Q: The target is a DUF2867 domain-containing protein from Actinoplanes.

Target sequence: MRQVAVTDPVALAKAGDYADAFEARLAEPDQRTPEEWVRDGLADSPPAVKRIVRLLGFRPGDGQPGQISGLRIVESTAEVVRLETSLRLLRVVMVGRRLDPTRRTLTTVLFFHRPVLARLVWRLIAPRHRRTAMRIVAGGVQSG

Starting antibody Fv: VH: EVQLLESGGGLVQPGGSLRLSCAASGFTSSIKTMNWVRQAPGKGLEWVSSIYVRSGYTYYADSVKGRFTISRDNSKNTLYLQMNSLRAEDTAVYYCAGFIAKGNMDVWGQGTTVTVSS VL: DIQMTQSPSSLSASVGDRVTITCRSSQRIVFALNWYQQKPGKAPKLLIFVTSYLQSGVPSRFRGSGSETDFTLTISGLQPEDSATYYCQQRYTNTRTFGGGTKVEIK

Co-folded model of the target and the binder:
């Protein structure tokens, strides 16, 4: 898996302040839906990552309907999951998409409510976010 | 490898309750999802309920919503199905199944029989 | 709920025959379809996932195909050990609906 250009239609339509995308190429297809492998990946996050997301204002609720780790499920099919939430400093849109049976992407778009402060905070967090996103998109299945 | 063993089946009257158990052993940390699937005598497979092991998120078939509750005890690696307000049509063999994302593997128990009869 | 309709409900064929089982979904599921084999008194076994990918250890005489709403399991060169009931299952939604099953018997 690797970082790729942001080409997801949802991300392009929203014109965010920050965006990134990661693609995994799998040796065999993952039969899980995007909702499933995103949910599993977020649940498997290290304690340090979970602490950081709580400091950003996420309120992950295990077992809450219509949400994954505090992100509202806006769309969920075998092809796409779109998650959204608004926090004090920034609004988050995440899109997990199955491009075909062996390729999938995870795209993140941020909108900064306080652009100067949010950008500074995000600059400190972004490297860990990118590592986490790569782990989620590749997670649980061998990459090819 | 992972092994699953169901227990707790039996005879119960309509309106009664029963709790099924599924004990998991082996490399249980590899299981992402656990499921209950039932099969009425002479009939096909019917998915009943799923639980996501790490998140605790649950899903139910419409036929059992409000009557059945899936749960898991992480310390014991045991899946449960609490069945309330049982009906004759709940009579079936109940299978426990686990999904492992690597290799898209599933593991099934041998099943436990529930009979709901007056 | 997505309903899965299998046909035929049963069939009888000879060793060596080509057998075809169909599964139709009530709505578009793209390629999110699994096939299971169940022998009498045993738990089901996953044969094919994501329409056409064979599970490890499954003989190459099994083939899955289809897309959208219409799916097919084909057994080329039927063997005595293939006598079983076959089920499709959709994985498009979290409700994981099975088809009604197709019983395959050897003449």
């Amino acid at each position: 898996m690797r970082q790729v250009a942001v080409t997801d239609p949802v991300a392009l339509a929203k014109a965010g302040d920050y965006a990134d995308a990661f693609e995994a190429r799998l040796a065999e297809p993952d039969q899980r839906t995007p909702e499933e492998w995103v949910r599993d990946g977020l649940a498997d996050s290290p304690p340090a990552v979970k602490r950081i997301v709580r400091l950003l204002g996420f309120r992950p609720g295990d077992g809450q309907p219509g949400q994954i780790s505090g992100l509202r499920i806006v769309e969920s099919t075998a092809e796409v999951v779109r998650l959204e939430t608004s926090l004090r400093l920034l609004r988050v849109v995440m899109v997990g998409r199955r491009l075909d049976p062996t390729r999938r992407t995870l795209t993140t778009v941020l909108f900064f409510h306080r652009p100067v402060l949010a950008r500074l905070v995000w600059r400190l967090i972004a490297p860990r976010h990118r590592r986490t996103a790569m782990r989620i998109v590749a997670g649980g299945v061998q990459s090819g | 490898e992972v092994q699953l063993l169901e227990s707790g089946g039996g005879l119960v009257q309509p309106g009664g309750s029963l709790r099924l158990s599924c004990a998991a052993s082996g490399f249980t940390s590899s299981i992402k999802t656990m499921n209950w699937v039932r099969q009425a005598p002479g009939k096909g497979l019917e998915w009943v309920s799923s639980i996501y092991v790490r998140s605790g998120y649950t899903y139910y078939a419409d036929s059992v919503k409000g009557r059945f509750t899936i749960s898991r005890d992480n310390s014991k690696n045991t899946l449960y199905l609490q069945m309330n307000s049982l009906r004759a049509e709940d009579t079936a063999v109940y299978y426990c199944a686990g999904f492992i994302a690597k290799g898209n593997m599933d593991v099934w128990g041998q099943g436990t029989t529930v009979t709901v009869s007056s | 709920d997505i309903q899965m309709t299998q046909s035929p409900s049963s069939l009888s064929a000879s060793v060596g025959d080509r057998v075809t089982i169909t599964c139709r979904s009530s709505q578009r599921i793209v390629f999110a379809l699994n096939w299971y084999q169940q022998k009498p008194g045993k738990a089901p076994k996953l044969l094919i996932f994501v329409t056409s990918y064979l599970q490890s250890g499954v003989p190459s005489r099994f083939r899955g195909s289809g897309s959208e709403t219409d799916f097919t399991l084909t057994i080329s060169g039927l063997q005595p050990e293939d006598s079983a009931t076959y089920y499709c299952q959709q994985r498009y939604t979290n409700t994981r609906t099975f088809g009604g099953g197709t019983k395959v018997e050897i003449k």

A: Every structure and binding outcome here is a computational prediction, and none comes from an assay.

Q: With each chain numbered sequentially, H: and L: marking the antibody's heavy and light chains and target residues unprefixed, does H:Ser55 to Asp favour binding or disfavour it?

A: It is predicted to favour it, and this variant becomes the incumbent, the best design so far. The CDR-H2 serine rests against Arg39. Aspartate keeps that contact and adds a salt bridge to it, plus a backbone hydrogen bond with Gly63. Pairing the arginine's positive charge probably explains the gain.

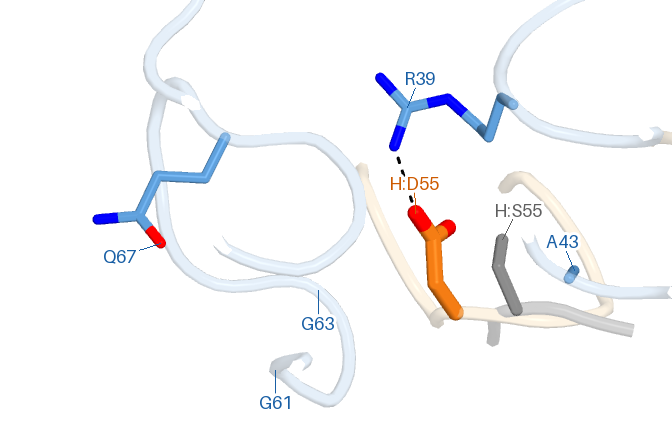
H:Ser55 to Asp near Arg39 and Gly63, with the old side chain gray, the new one orange and target residues blue. In every panel, a dashed line is a polar contact in that particular model; a bond that most other predictions lack is treated as absent in the text.

Q: Does L:Arg28 to Gln reduce affinity for the target?

A: No, predicted affinity seems steady, so the incumbent stays. The CDR-L1 arginine forms a salt bridge with Glu79, whereas glutamine makes no lasting contact. That charge pair apparently contributes little.

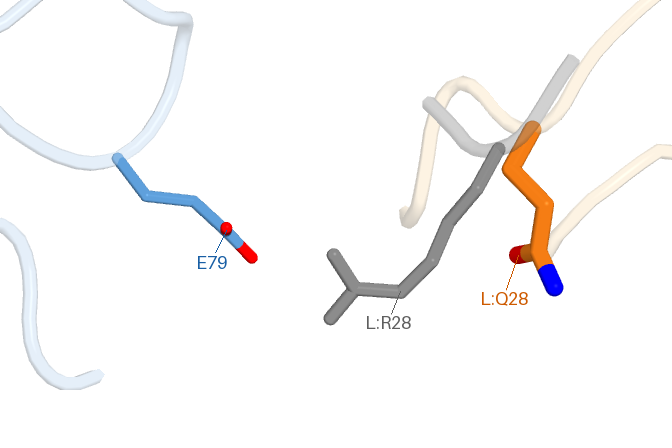
L:Arg28 to Gln, shown with Glu79.

Q: Can the H:Asn104 to Leu variant out-bind the incumbent?

A: No, it is predicted to fall short. In CDR-H3, asparagine hydrogen-bonds to the backbone of Pro29 and Gln31. Leucine still lies against Gln31, but its hydrocarbon side chain cannot make those bonds, and H:Phe99 loses contact with Gln31 and Arg32. This target loop seems to need a polar partner here.

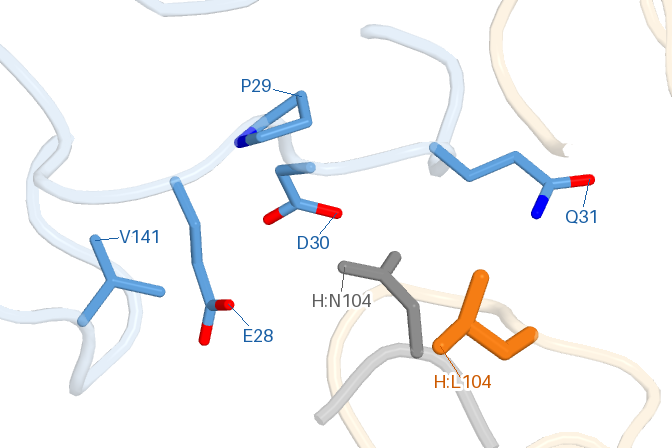
H:Asn104 to Leu, with the target's Glu28 through Gln31 and Val141.

Q: Is H:Ala101 to Asn favourable or unfavourable for binding?

A: Neither, the predictions suggest, and alanine stays. This CDR-H3 residue touches Arg32 in both forms. Asparagine also reaches Gly140 and bonds to its backbone, but that may only repay the cost of stripping water from the amide.

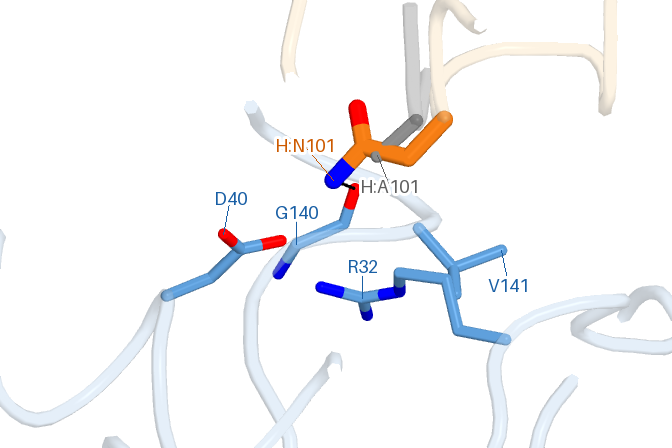
H:Ala101 to Asn, shown with Arg32 and Gly140.

Q: Does L:Phe31 to Asp lower affinity?

A: No, computed affinity increases, and this is the new incumbent. The CDR-L1 phenylalanine lies against Arg98, Asp100 and Pro101. Aspartate trades that packing for a salt bridge with Arg98, suggesting that a complementary charge is worth more here than a broad ring.

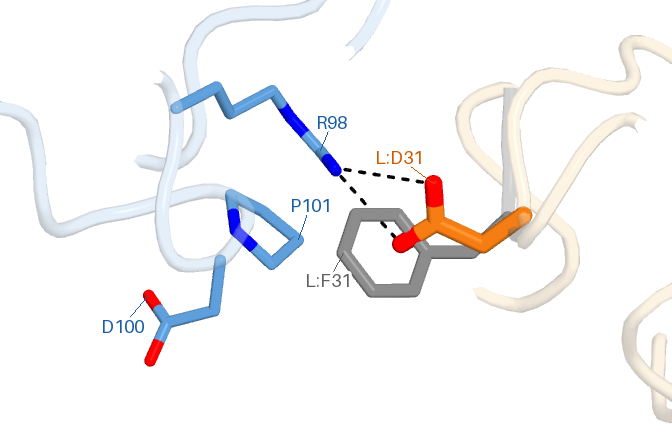
L:Phe31 to Asp, with Arg98, Asp100 and Pro101.

Q: Can L:Asn34 to His give tighter binding than the incumbent?

A: No, the prediction is a tie, so asparagine remains. Either residue hydrogen-bonds to Gln31 from CDR-L1, so histidine appears to do the same job. Contacts gained elsewhere, including a bond from L:Arg91 to Gln31, bring no clear benefit.

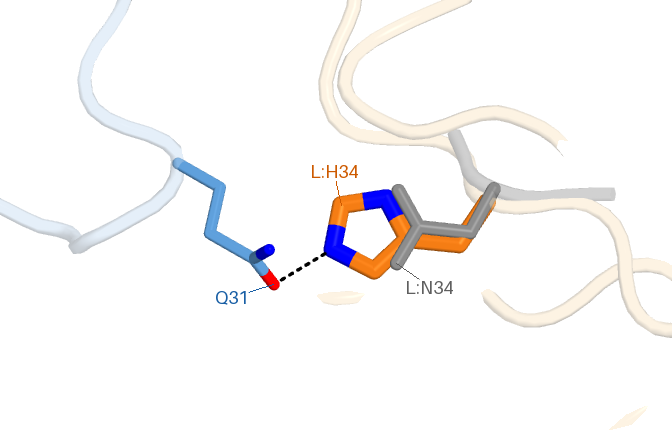
L:Asn34 to His, shown with Gln31.

Q: Does L:Asp31 to Tyr help binding or hinder it?

A: It is predicted to hinder it, and aspartate is kept. Tyrosine restores ring packing against Arg98, Asp100 and Pro101 but gives up the salt bridge. Both aromatic residues now trail aspartate, which strengthens the case for a negative charge facing Arg98.

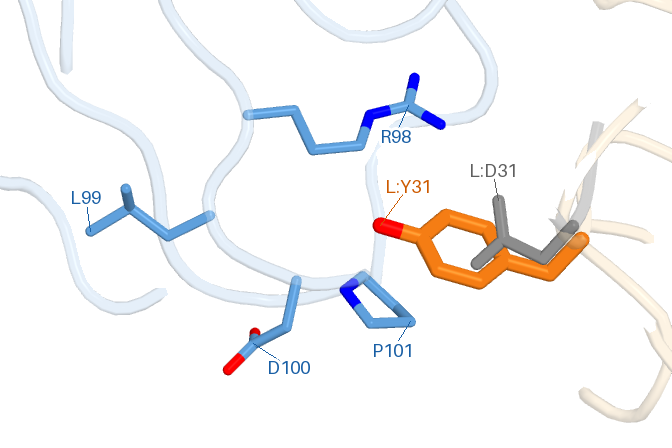
L:Asp31 to Tyr, with the target's Arg98 through Pro101.

Q: Do H:Ala101 to Arg and L:Phe49 to Leu together reduce affinity?

A: Yes, predicted affinity drops sharply. Arginine loses the alanine's contact with Arg32 and finds no stable partner, while leucine, in the framework, still meets Pro29 and Gln31. H:Phe99 and H:Asn104 both lose packing against Gln31, hinting at a disturbed CDR-H3, though neither mutation can be blamed alone.

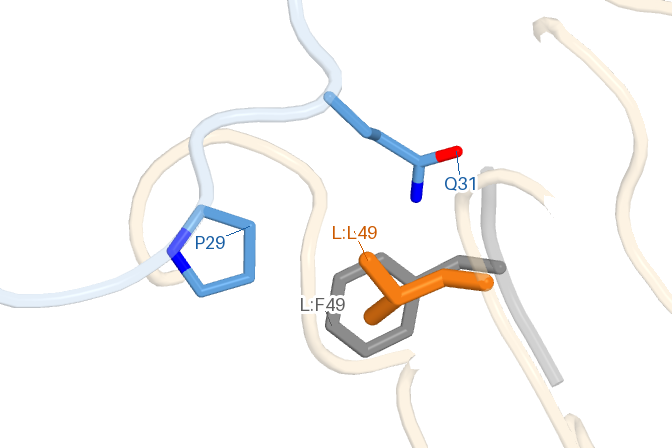
L:Phe49 to Leu, shown with Pro29 and Gln31.

Q: Can the H:Asp55 to Tyr variant out-bind the incumbent?

A: No, it falls far short in the predictions. Tyrosine leans on Arg39 and Ala43 and bonds to the Arg39 backbone, but the salt bridge disappears, as does the bond from H:Tyr59 to Glu35. The added contact seems a poor substitute for the charge.

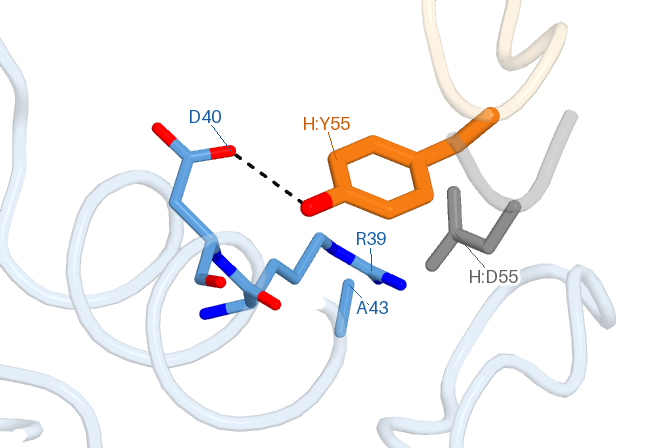
H:Asp55 to Tyr, with Arg39, Asp40 and Ala43.

Q: Does combining H:Ser29 to Arg with H:Gly56 to Met favour binding or disfavour it?

A: Neither, as modelled, and the incumbent stands. These positions, in CDR-H1 and CDR-H2 respectively, make no persistent contact with the target before or after, which fits the lack of effect.

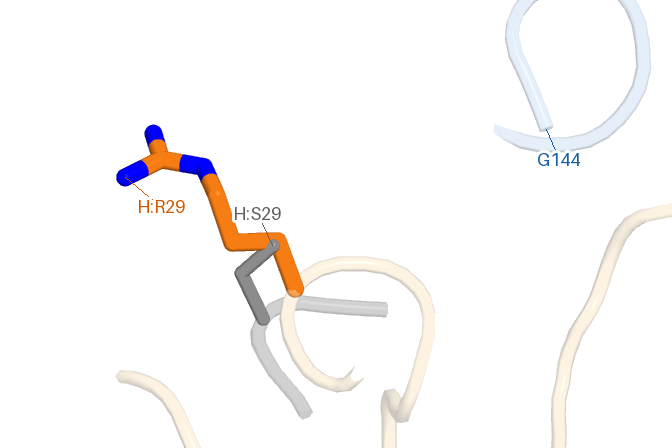
H:Ser29 to Arg, shown with Gly144.

Q: Does L:Tyr53 to Ile weaken binding?

A: No, computed affinity seems to hold, and tyrosine stays. Both side chains sit against Pro29 and Pro101 from CDR-L2. The prolines appear to accept an aliphatic surface as readily as an aromatic one.

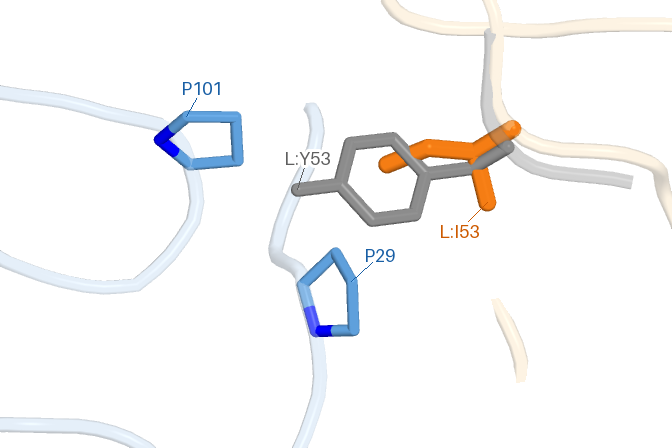
L:Tyr53 to Ile, with Pro29 and Pro101.

Q: Can H:Tyr59 to Gln beat the incumbent?

A: No, it is predicted to tie and is not kept. The CDR-H2 tyrosine hydrogen-bonds to Glu35, while glutamine has no regular partner. Either that bond matters little, or new packing by H:Asp55 and H:Tyr57 around Gly63 offsets its loss.

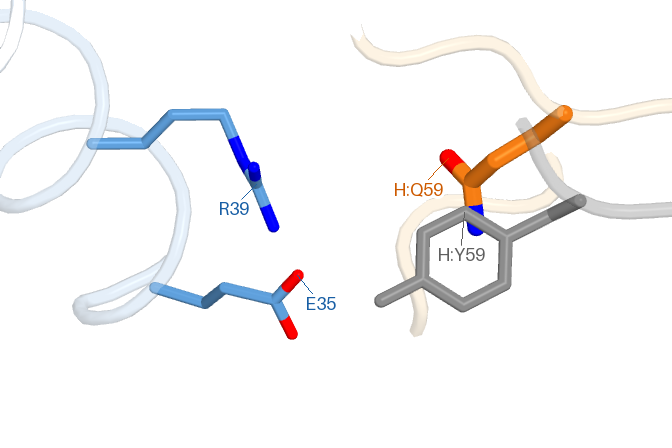
H:Tyr59 to Gln, shown with Glu35 and Arg39.

Q: Do H:Asp55 to Glu and L:Tyr53 to Lys together help binding or hurt it?

A: They are predicted to hurt it. Glutamate keeps the negative charge but touches Ala43 instead of pairing with Arg39, perhaps because it is too long. Lysine retains the tyrosine's contact with Pro29 and loses Pro101. Either mutation, or both, could be responsible.

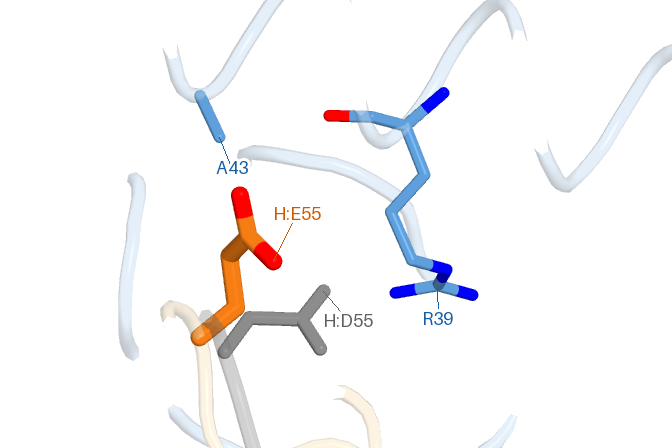
H:Asp55 to Glu, with Arg39 and Ala43.

Q: Does L:Ala32 to Lys, together with L:Phe49 to Leu, reduce affinity?

A: Yes, modelled affinity decreases. The CDR-L1 alanine only grazes Ala78. Lysine reaches the backbone of Gln31 and Arg32 with hydrogen bonds, but brings its positive charge close to Arg98. Leucine, meanwhile, merely brushes Pro29 and Gln31, where phenylalanine makes fuller contact. Repulsion and looser packing are both plausible causes, and this variant cannot separate them.

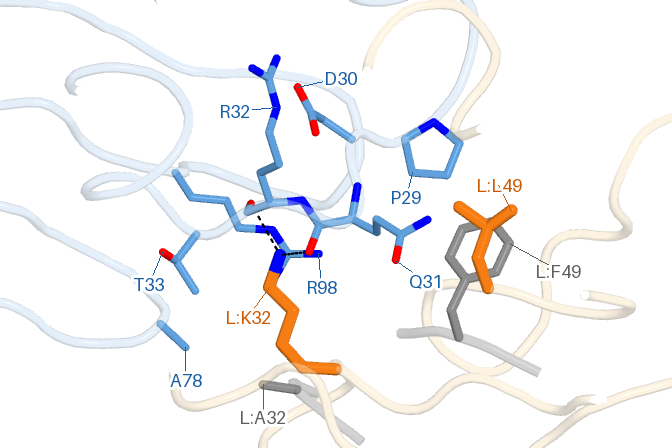
L:Ala32 to Lys and L:Phe49 to Leu, with Pro29, Gln31, Arg32, Ala78 and Arg98.

Q: Can a variant with H:Asp106 to Trp and L:Thr95 to Pro out-bind the incumbent?

A: Yes, it is predicted to, and it becomes the incumbent. In CDR-H3, aspartate has no lasting target contact, whereas tryptophan hydrogen-bonds to Gln31. Neither threonine nor proline engages the target from CDR-L3, though proline could stiffen that loop. Elsewhere, H:Lys32 regains a salt bridge with Asp44. The credit belongs to the pair, since neither mutation is tried alone.

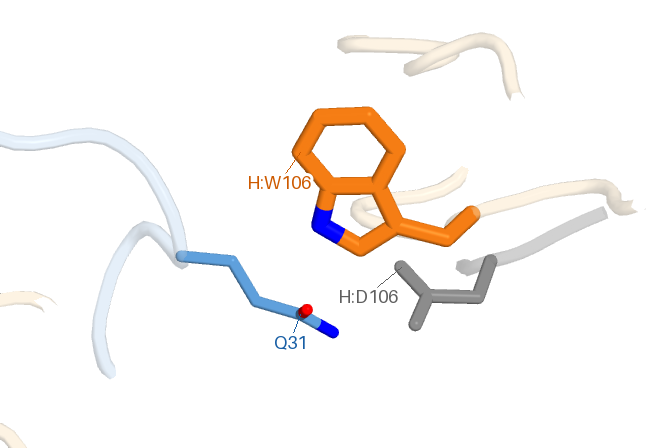
H:Asp106 to Trp, shown with Gln31.

Q: Does H:Tyr52 to Trp, with H:Arg54 to Pro, favour binding or disfavour it?

A: Neither, it seems from the predictions, so the incumbent stays. Both sit in CDR-H2. Tryptophan keeps the contact with Arg39, leaves Glu36, reaches Ala43 and hydrogen-bonds to Asp40. Proline still touches Ala43 but forfeits the arginine's salt bridge with Asp44. Gains and losses may cancel.

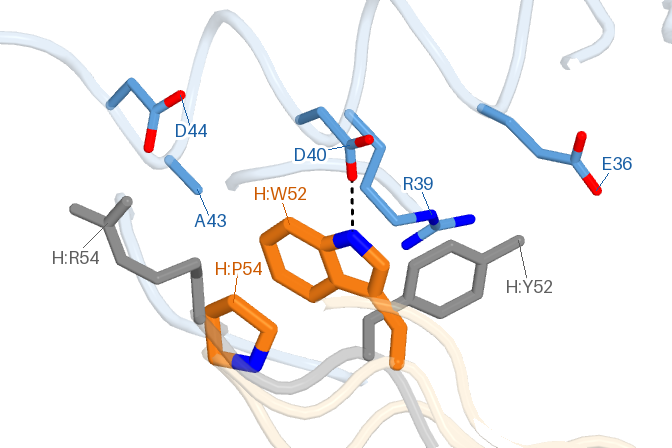
H:Tyr52 to Trp and H:Arg54 to Pro, with Glu36, Arg39, Asp40, Ala43 and Asp44.

Q: Which design is best overall?

A: The one carrying H:Ser55 to Asp, L:Phe31 to Asp, H:Asp106 to Trp and L:Thr95 to Pro. It is predicted to bind far better than the starting antibody, and its interface is modelled with confidence.

Final sequence: VH: EVQLLESGGGLVQPGGSLRLSCAASGFTSSIKTMNWVRQAPGKGLEWVSSIYVRDGYTYYADSVKGRFTISRDNSKNTLYLQMNSLRAEDTAVYYCAGFIAKGNMWVWGQGTTVTVSS VL: DIQMTQSPSSLSASVGDRVTITCRSSQRIVDALNWYQQKPGKAPKLLIFVTSYLQSGVPSRFRGSGSETDFTLTISGLQPEDSATYYCQQRYTNPRTFGGGTKVEIK

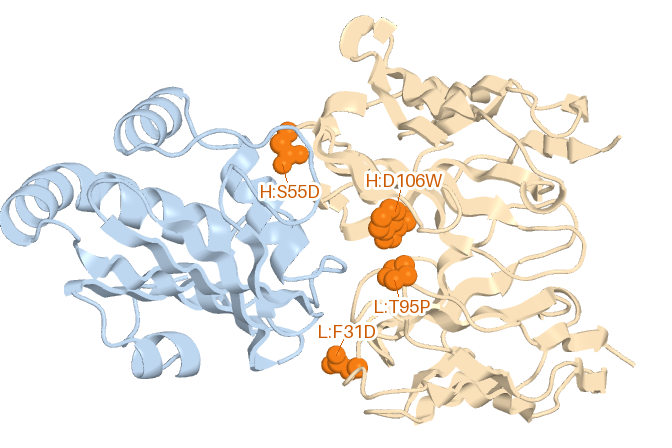
The whole final complex, with the target pale blue, the antibody pale orange and the side chains that differ from the start as orange spheres.

Q: What does this target want from a binder?

A: The predictions most clearly favour short acidic side chains facing its arginines: H:Asp55 for Arg39 and L:Asp31 for Arg98. Around Pro29 and Gln31, they favour hydrogen bonding from H:Asn104, alongside packing by H:Phe99 and L:Phe49. H:Trp106 adds a bond to Gln31 and is favoured in combination with L:Pro95. Against Pro29 and Pro101, either L:Tyr53 or isoleucine supplies a suitable nonpolar surface. L:Arg28 and H:Tyr59 each tolerate glutamine, so not every polar contact appears essential.

The predictions argue against aromatic rings in place of either aspartate, and against leucine in place of H:Asn104. With less certainty, because they appear only in paired mutations, they also discourage lengthening H:Asp55 to Glu, shrinking L:Phe49 to Leu, and putting long, positively charged side chains in place of H:Ala101, L:Ala32 or L:Tyr53.